# Mutants of a minibinder against an efflux RND transporter periplasmic adaptor subunit

The target is a bacterial efflux RND transporter periplasmic adaptor subunit.

Target sequence: MKTFNHKTGLFILLLAALSIVACQEKESPHHKIEPAHVEHIEGSELSHLTLTEKAVERIGIQTTAVSEEMIAHSEAQLRMVVPYSAVIYDIQGRTWVYTNPEPLNFVRHEIKVDFVEGGSKAVLLEGPPVGTKVVIVGAAELYGTEYEVGH

Starting binder sequence: SAKEARRLFAQTRITMNEMIIALAKLGKTEEQLEATWKEMMKILRNAANAPPDQREEKLQEVLDKFKGELADLEERVAEMEQ

Co-folded model of the target and the binder:
């Protein structure tokens, strides 16, 4: 039978939680666990974006490796490709991917897209090496998070 | 409310990125995708440059408009992928 009437009970609990949350907002910011933070990379204009495990789970981050594929439009040459879902545009229109060199750590890497193959693959002129882990789900969320934290 | 305006700006960029991915799936060229991104960014920046007392409302309007357009694009993508 349908026992999914939890909405009413959840609503009541939510109201009580609002009272408790209001009291907690006066905790020192230094004791709050931030879901993300930005650490400068020495000698670079880039930074590490580090997320908590919960933030990664909440966003639903998925990754894949930069691959090589034979592309008919490129005279059957091996080309570096990423799924187009990995591609992020910055405010100037430059294109990037988020690499994932260590668990929970993400670093933007500039790419140059030559063309889109089959509506789903970005064929690269420039990018990180084949085998590099890049974010394919959650990249826009990472960028939005980095923008918000990095101010 | 500068914090809320920044949140709406960032949220709108997420929506814009989803729209670009959907357009790529629908067969747009890289040139078309870049041009579309630049046009959407122009709209977003115009809203972000509104007077402070209007900025939050203008940004929310852009976000709502783009979410509507995204929903239409995602429906078209789902139809194509069947």

All structures and binding outcomes are computed predictions, with no experimental support.

## I21S+R45L

Introducing I21S+R45L into the binder sharply lowers its predicted affinity, and the starting design remains the current lead. Binder I21, on helix 1, originally rests against target S85, and R45, on helix 2, against target I91. The mutant cannot be placed reliably on the target, so its contacts are unknown. Serine removes nonpolar bulk and leucine removes a charge, but the loss cannot be assigned to either mutation alone.

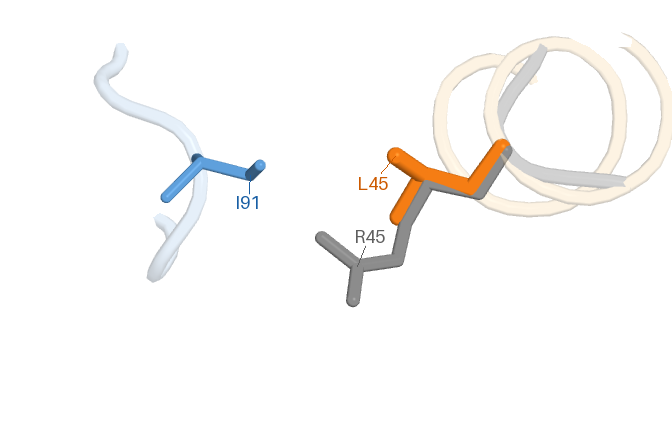
R45L beside target I91, with the mutant laid onto the earlier pose, the old side chain in gray, the new one in orange and the target in blue. Each close-up shows one of several predicted models, with close polar atoms joined by dashes; only those that persist from model to model count as bonds in the text.

## E18Y

Predicted binding to the target rises greatly with E18Y, and this mutant becomes the current lead. The glutamate on binder helix 1 sits close to the like charge of target E141. Tyrosine instead hydrogen bonds to E141 and lies against target H31, A140 and E141. The gain probably comes from replacing repulsion with a neutral ring that can both pack and donate a hydrogen bond. Binder E30 also acquires a hydrogen bond to target Y84.

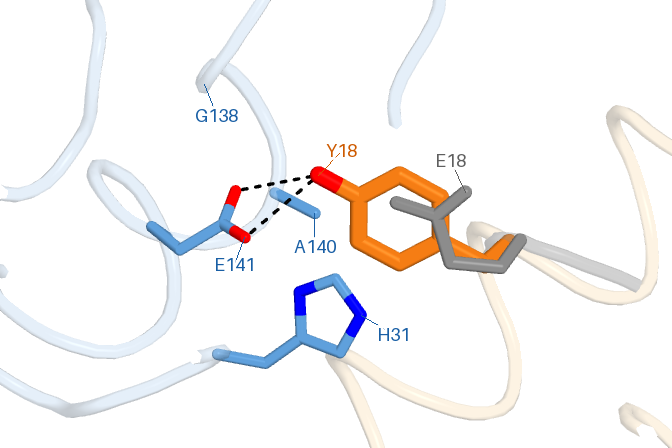
E18Y with target H31, G138, A140 and E141.

## E30H

Modelled in complex with the target, the E30H mutant appears to be a stronger binder, and it becomes the current lead. Binder E30, on helix 2, hydrogen bonds to target Y84 and Y89. Histidine gives up these bonds for one to the backbone of target V113, while still packing against that residue. A ring able to bond with the backbone may suit this strand better than a carboxylate. Elsewhere, binder R6 gains a hydrogen bond to the target H151 backbone and binder R45 packs against target I91, which may also contribute.

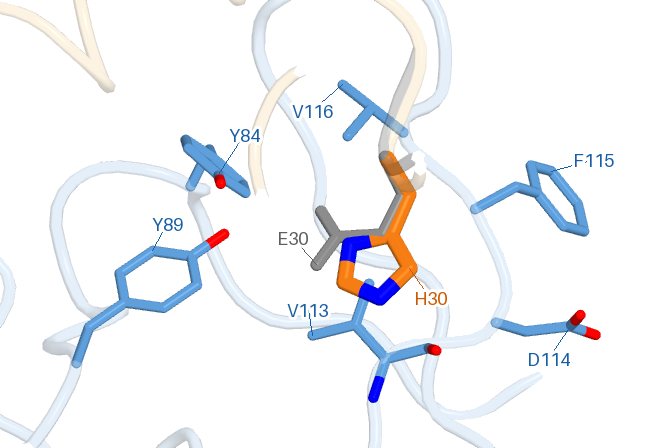
E30H with target Y84, Y89 and V113 through V116.

## R6K

Once R6K is in the sequence, affinity is expected to be about the same, so the current lead keeps R6. This helix 1 arginine lies against target H151 and bonds to its backbone. Lysine preserves those interactions, reaches target Y147 and E148, and bonds to the E148 backbone as well. The added contacts bring no evident benefit.

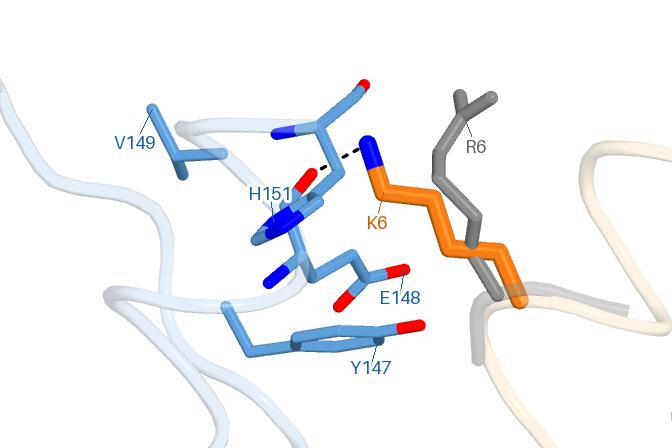
R6K with target Y147, E148, V149 and H151.

## R13K

Introducing R13K leaves predicted affinity essentially unchanged, and the mutation is not kept. Binder R13, on helix 1, hydrogen bonds to the backbone of target Y89 and touches target D90 and Y143; lysine retains only the Y143 contact. The binder shifts, with its F9 meeting target I91 as its R45 loses packing there. The arginine's hydrogen bond seems dispensable, although the shift may compensate for its loss.

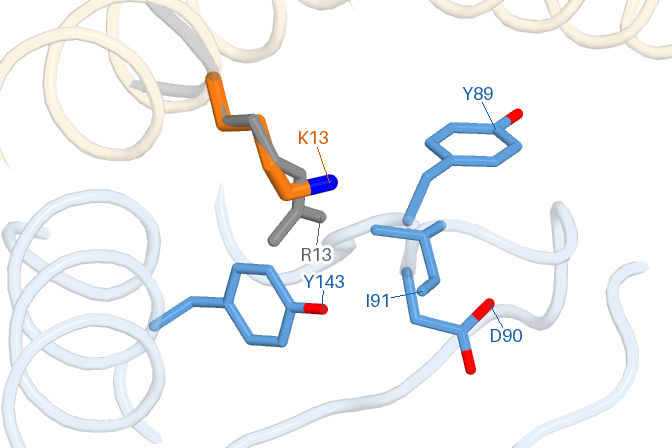
R13K with target Y89, D90, I91 and Y143, the old binder laid onto the new pose.

## R6N

Computed binding stays level with R6N, and the current lead is unchanged. Asparagine still touches target H151 but lacks the arginine's hydrogen bond to that backbone. Together with R6K, this suggests that neither the bond nor a positive charge at binder position 6 matters much.

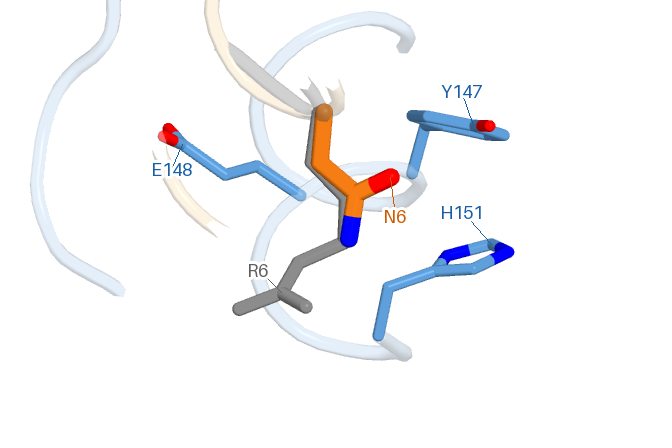
R6N with target Y147, E148 and H151.

## R13L+E34N

The modelled R13L+E34N mutant appears to bind more strongly, and both mutations join E18Y and E30H in the current lead. At binder position 13, leucine trades the bond to the target Y89 backbone and the D90 contact for packing among target I91, Y143 and Y147, a setting suited to a nonpolar side chain. On helix 2, E34 only grazes target Y89, whereas N34 hydrogen bonds to it.

Binder R6 and A10 gain contact with target E148, and binder F9 with target I91. Binder N17 loses its bond to the target V87 backbone and its contact with A140, while binder R45 no longer packs against I91. Better nonpolar packing, the new hydrogen bond or both could explain the gain, as neither mutation is tested alone.

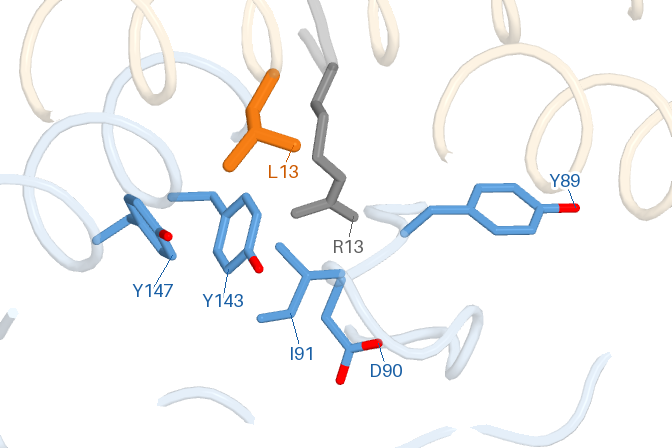
R13L with target Y89, D90, I91, Y143 and Y147.

## I20L+E81R

With I20L+E81R in the sequence, expected affinity is much as before, and neither mutation is carried forward. Binder I20, on helix 1, spans target Y84 and Y89, whereas leucine contacts only Y89 in a shifted pose. Binder position 81, on helix 3, makes no persistent target contact with either charge. The similar size and nonpolar character of leucine may explain the tolerance.

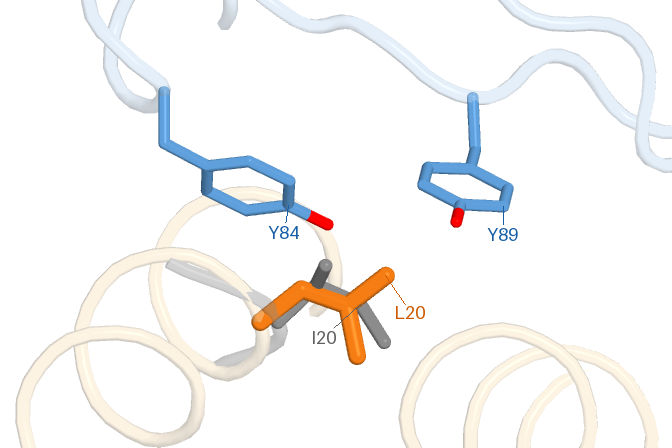
I20L with target Y84 and Y89.

## N34Q

Introducing N34Q into the binder maintains its predicted affinity, and N34 stays in the current lead. The longer glutamine loses the hydrogen bond to target Y89 and only brushes that residue. This bond therefore seems unnecessary, which hints that R13L matters in the earlier pair. However, both amides remove the charge of binder E34, so a contribution from that position remains possible.

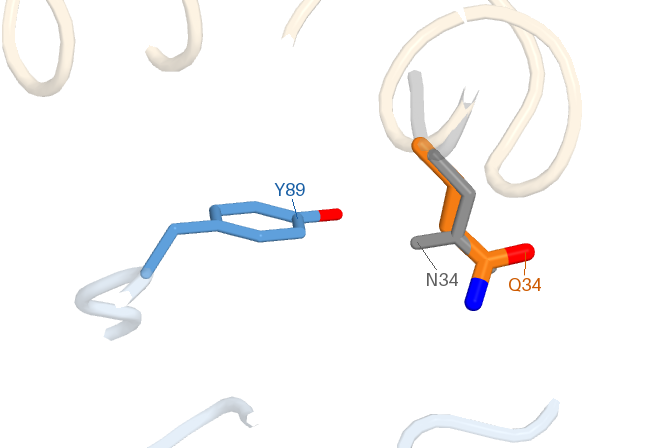
N34Q beside target Y89.

## I14M

Predicted binding holds steady with I14M, which is not retained. Binder I14, on helix 1, sits against A140, E141 and G144 of a target helix. Methionine keeps the A140 and E141 contacts and leaves G144, extending instead to target H31 and I33. One nonpolar side chain appears to substitute for the other in a roughly even exchange.

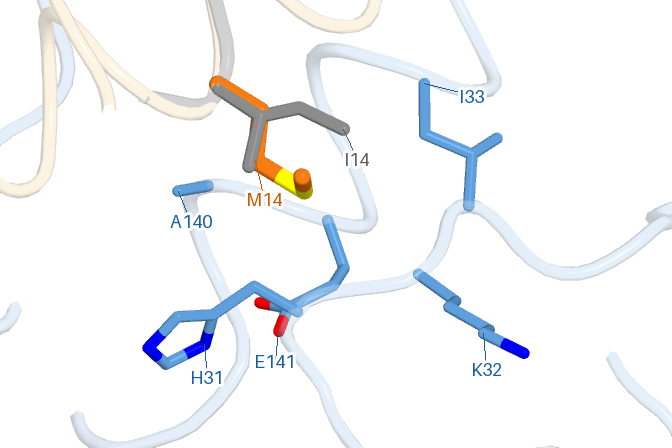
I14M with target H31, K32, I33, A140 and E141, the old binder laid onto the new pose.

## F9V+V77W

In the modelled complex, the F9V+V77W mutant seems no different as a binder, and the current lead stands. Binder F9, on helix 1, bridges target I91 and Y147. The smaller valine reaches only Y147, which binder R6 now also touches. Position 77, on binder helix 3, has no lasting contact with the target before or after. An aromatic ring at position 9 thus appears optional.

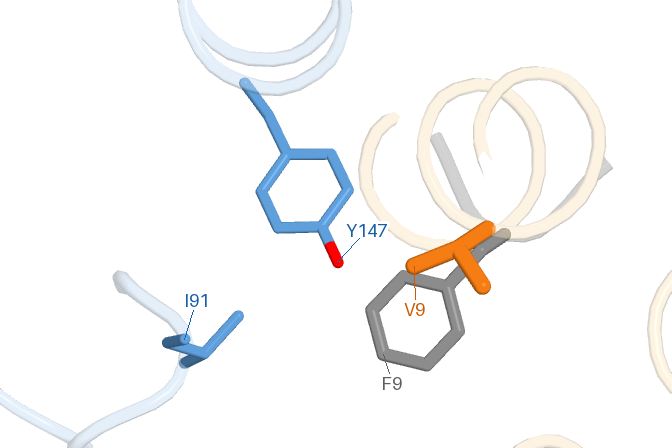
F9V with target I91 and Y147.

## N17Q

Once N17Q is present, affinity is predicted to be about unchanged, so the current lead keeps N17. Both amides, projecting from binder helix 1, lie against target I88 and hydrogen bond to the target Y89 backbone. Glutamine also reaches target A140, while binder F9 loses contact with target I91. Preservation of the backbone bond may account for the similar result.

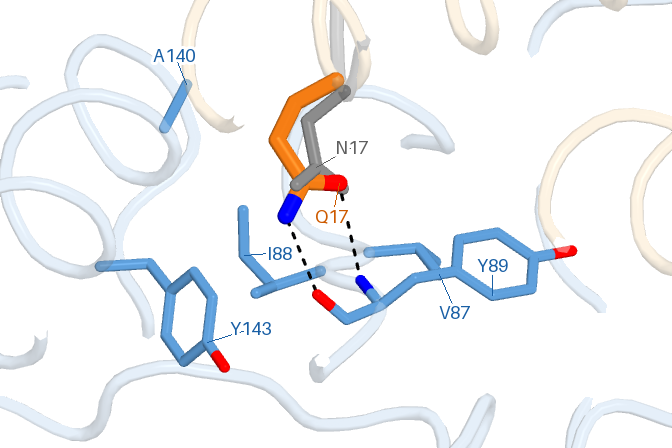
N17Q with target V87, I88, Y89, A140 and Y143.

## K25T

Introducing K25T has little effect on computed affinity, and the mutation is not carried forward. Lysine and threonine at this position on binder helix 1 both make only glancing contact with G119 in a target loop. With so little interaction, shortening the side chain and removing its charge presumably costs little.

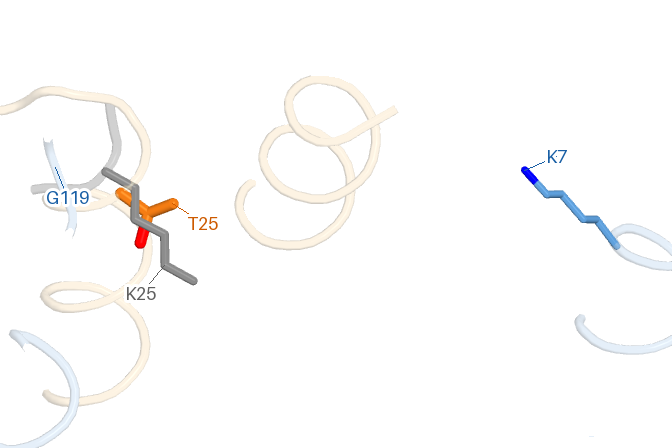
K25T with target K7 and G119.

## Q11V

Modelled binding remains level with Q11V, leaving the current lead in place. Binder Q11, on helix 1, scarcely reaches target I33, whereas valine settles against target H31 and I33. As with I14M, added nonpolar contact with this part of the target yields no clear advantage.

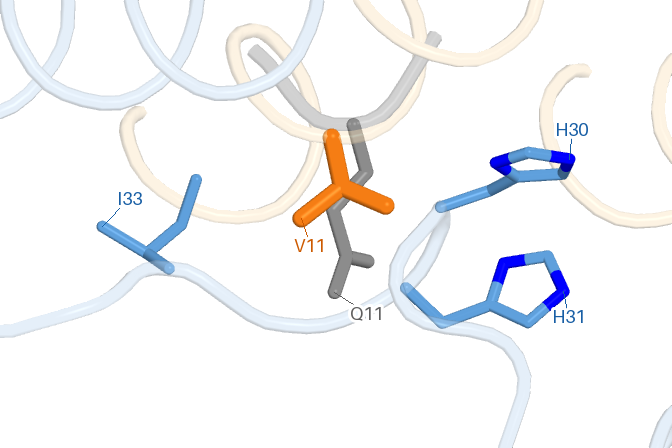
Q11V with target H30, H31 and I33.

## T15V+R45K

The T15V+R45K mutant, modelled with the target, appears to bind about as well as the current lead and does not replace it. Binder T15, on helix 1, has no stable target contact, and valine only skims target H31. Binder R45 hydrogen bonds to the backbone of target I91, while lysine makes only marginal contact. That bond appears dispensable, at least alongside T15V.

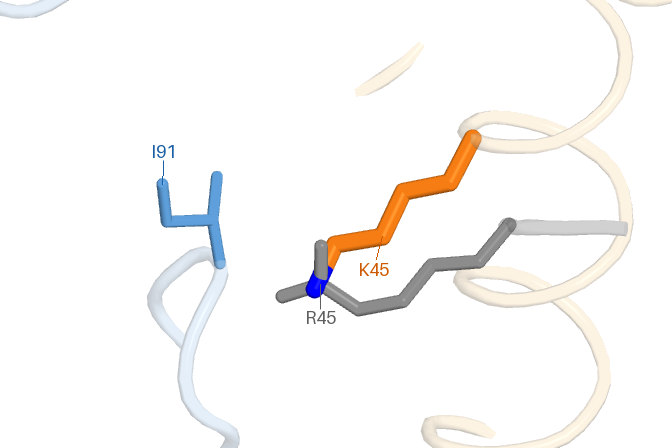
R45K beside target I91.

## F9I+K25R

With F9I+K25R in place, expected affinity is about the same, and neither mutation is kept. Isoleucine at binder position 9 retains target Y147 but loses I91, as valine does. Binder R25 forms a main-chain hydrogen bond with the backbone of target G119, which K25 only grazes. Binder R6 gains contact with target Y147, and binder A10 loses target E148. These changes may be minor or may offset one another.

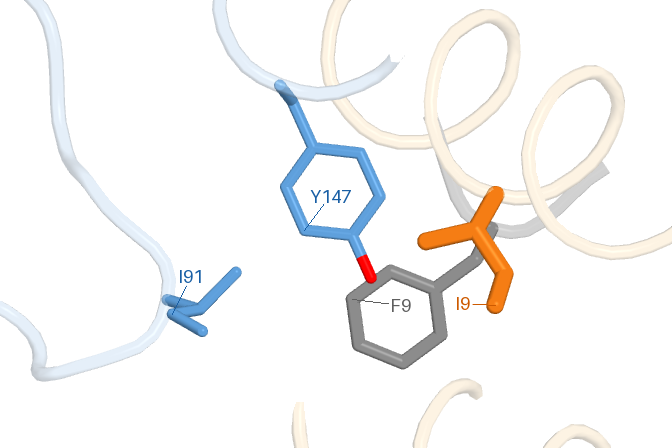
F9I with target I91 and Y147.

## Resulting design

The best design overall carries R13L+E18Y+E30H+E34N and is predicted to bind far better than the starting binder, with a confidently modelled interface.

Final binder sequence: SAKEARRLFAQTLITMNYMIIALAKLGKTHEQLNATWKEMMKILRNAANAPPDQREEKLQEVLDKFKGELADLEERVAEMEQ

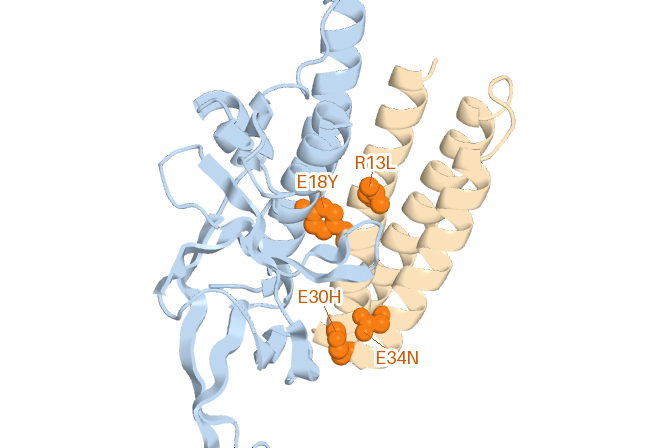
The whole final complex, with the target in pale blue, the binder in pale orange and the side chains that differ from the start as orange spheres.

## What the predictions favor

On binder helix 1, the predictions favor uncharged side chains that pack against the target helix spanning A140 to Y147. The clearest case is tyrosine at position 18, which both covers and hydrogen bonds to target E141. Leucine at binder position 13, favored together with E34N, fits among target I91, Y143 and Y147. Binder positions 9, 14 and 20 accept the alternative nonpolar residues tried, and either amide at position 17 bonds to the target Y89 backbone.

On helix 2, the predictions favor histidine at position 30, facing the backbone of target V113, and accept either neutral amide at position 34. Binder L33, W37 and M41 cover target Y84, Y89 and I91, respectively, although no mutant tests their importance. Binder positions 6, 11, 15 and 25, and the helix 3 positions 77 and 81, tolerate the substitutions tried without benefit.

The main features to avoid are an acidic side chain facing target E141 and the I21S+R45L combination. Since that pair is never separated, the cautious choice is to keep isoleucine at binder position 21, against target S85, and arginine or lysine at position 45, near target I91.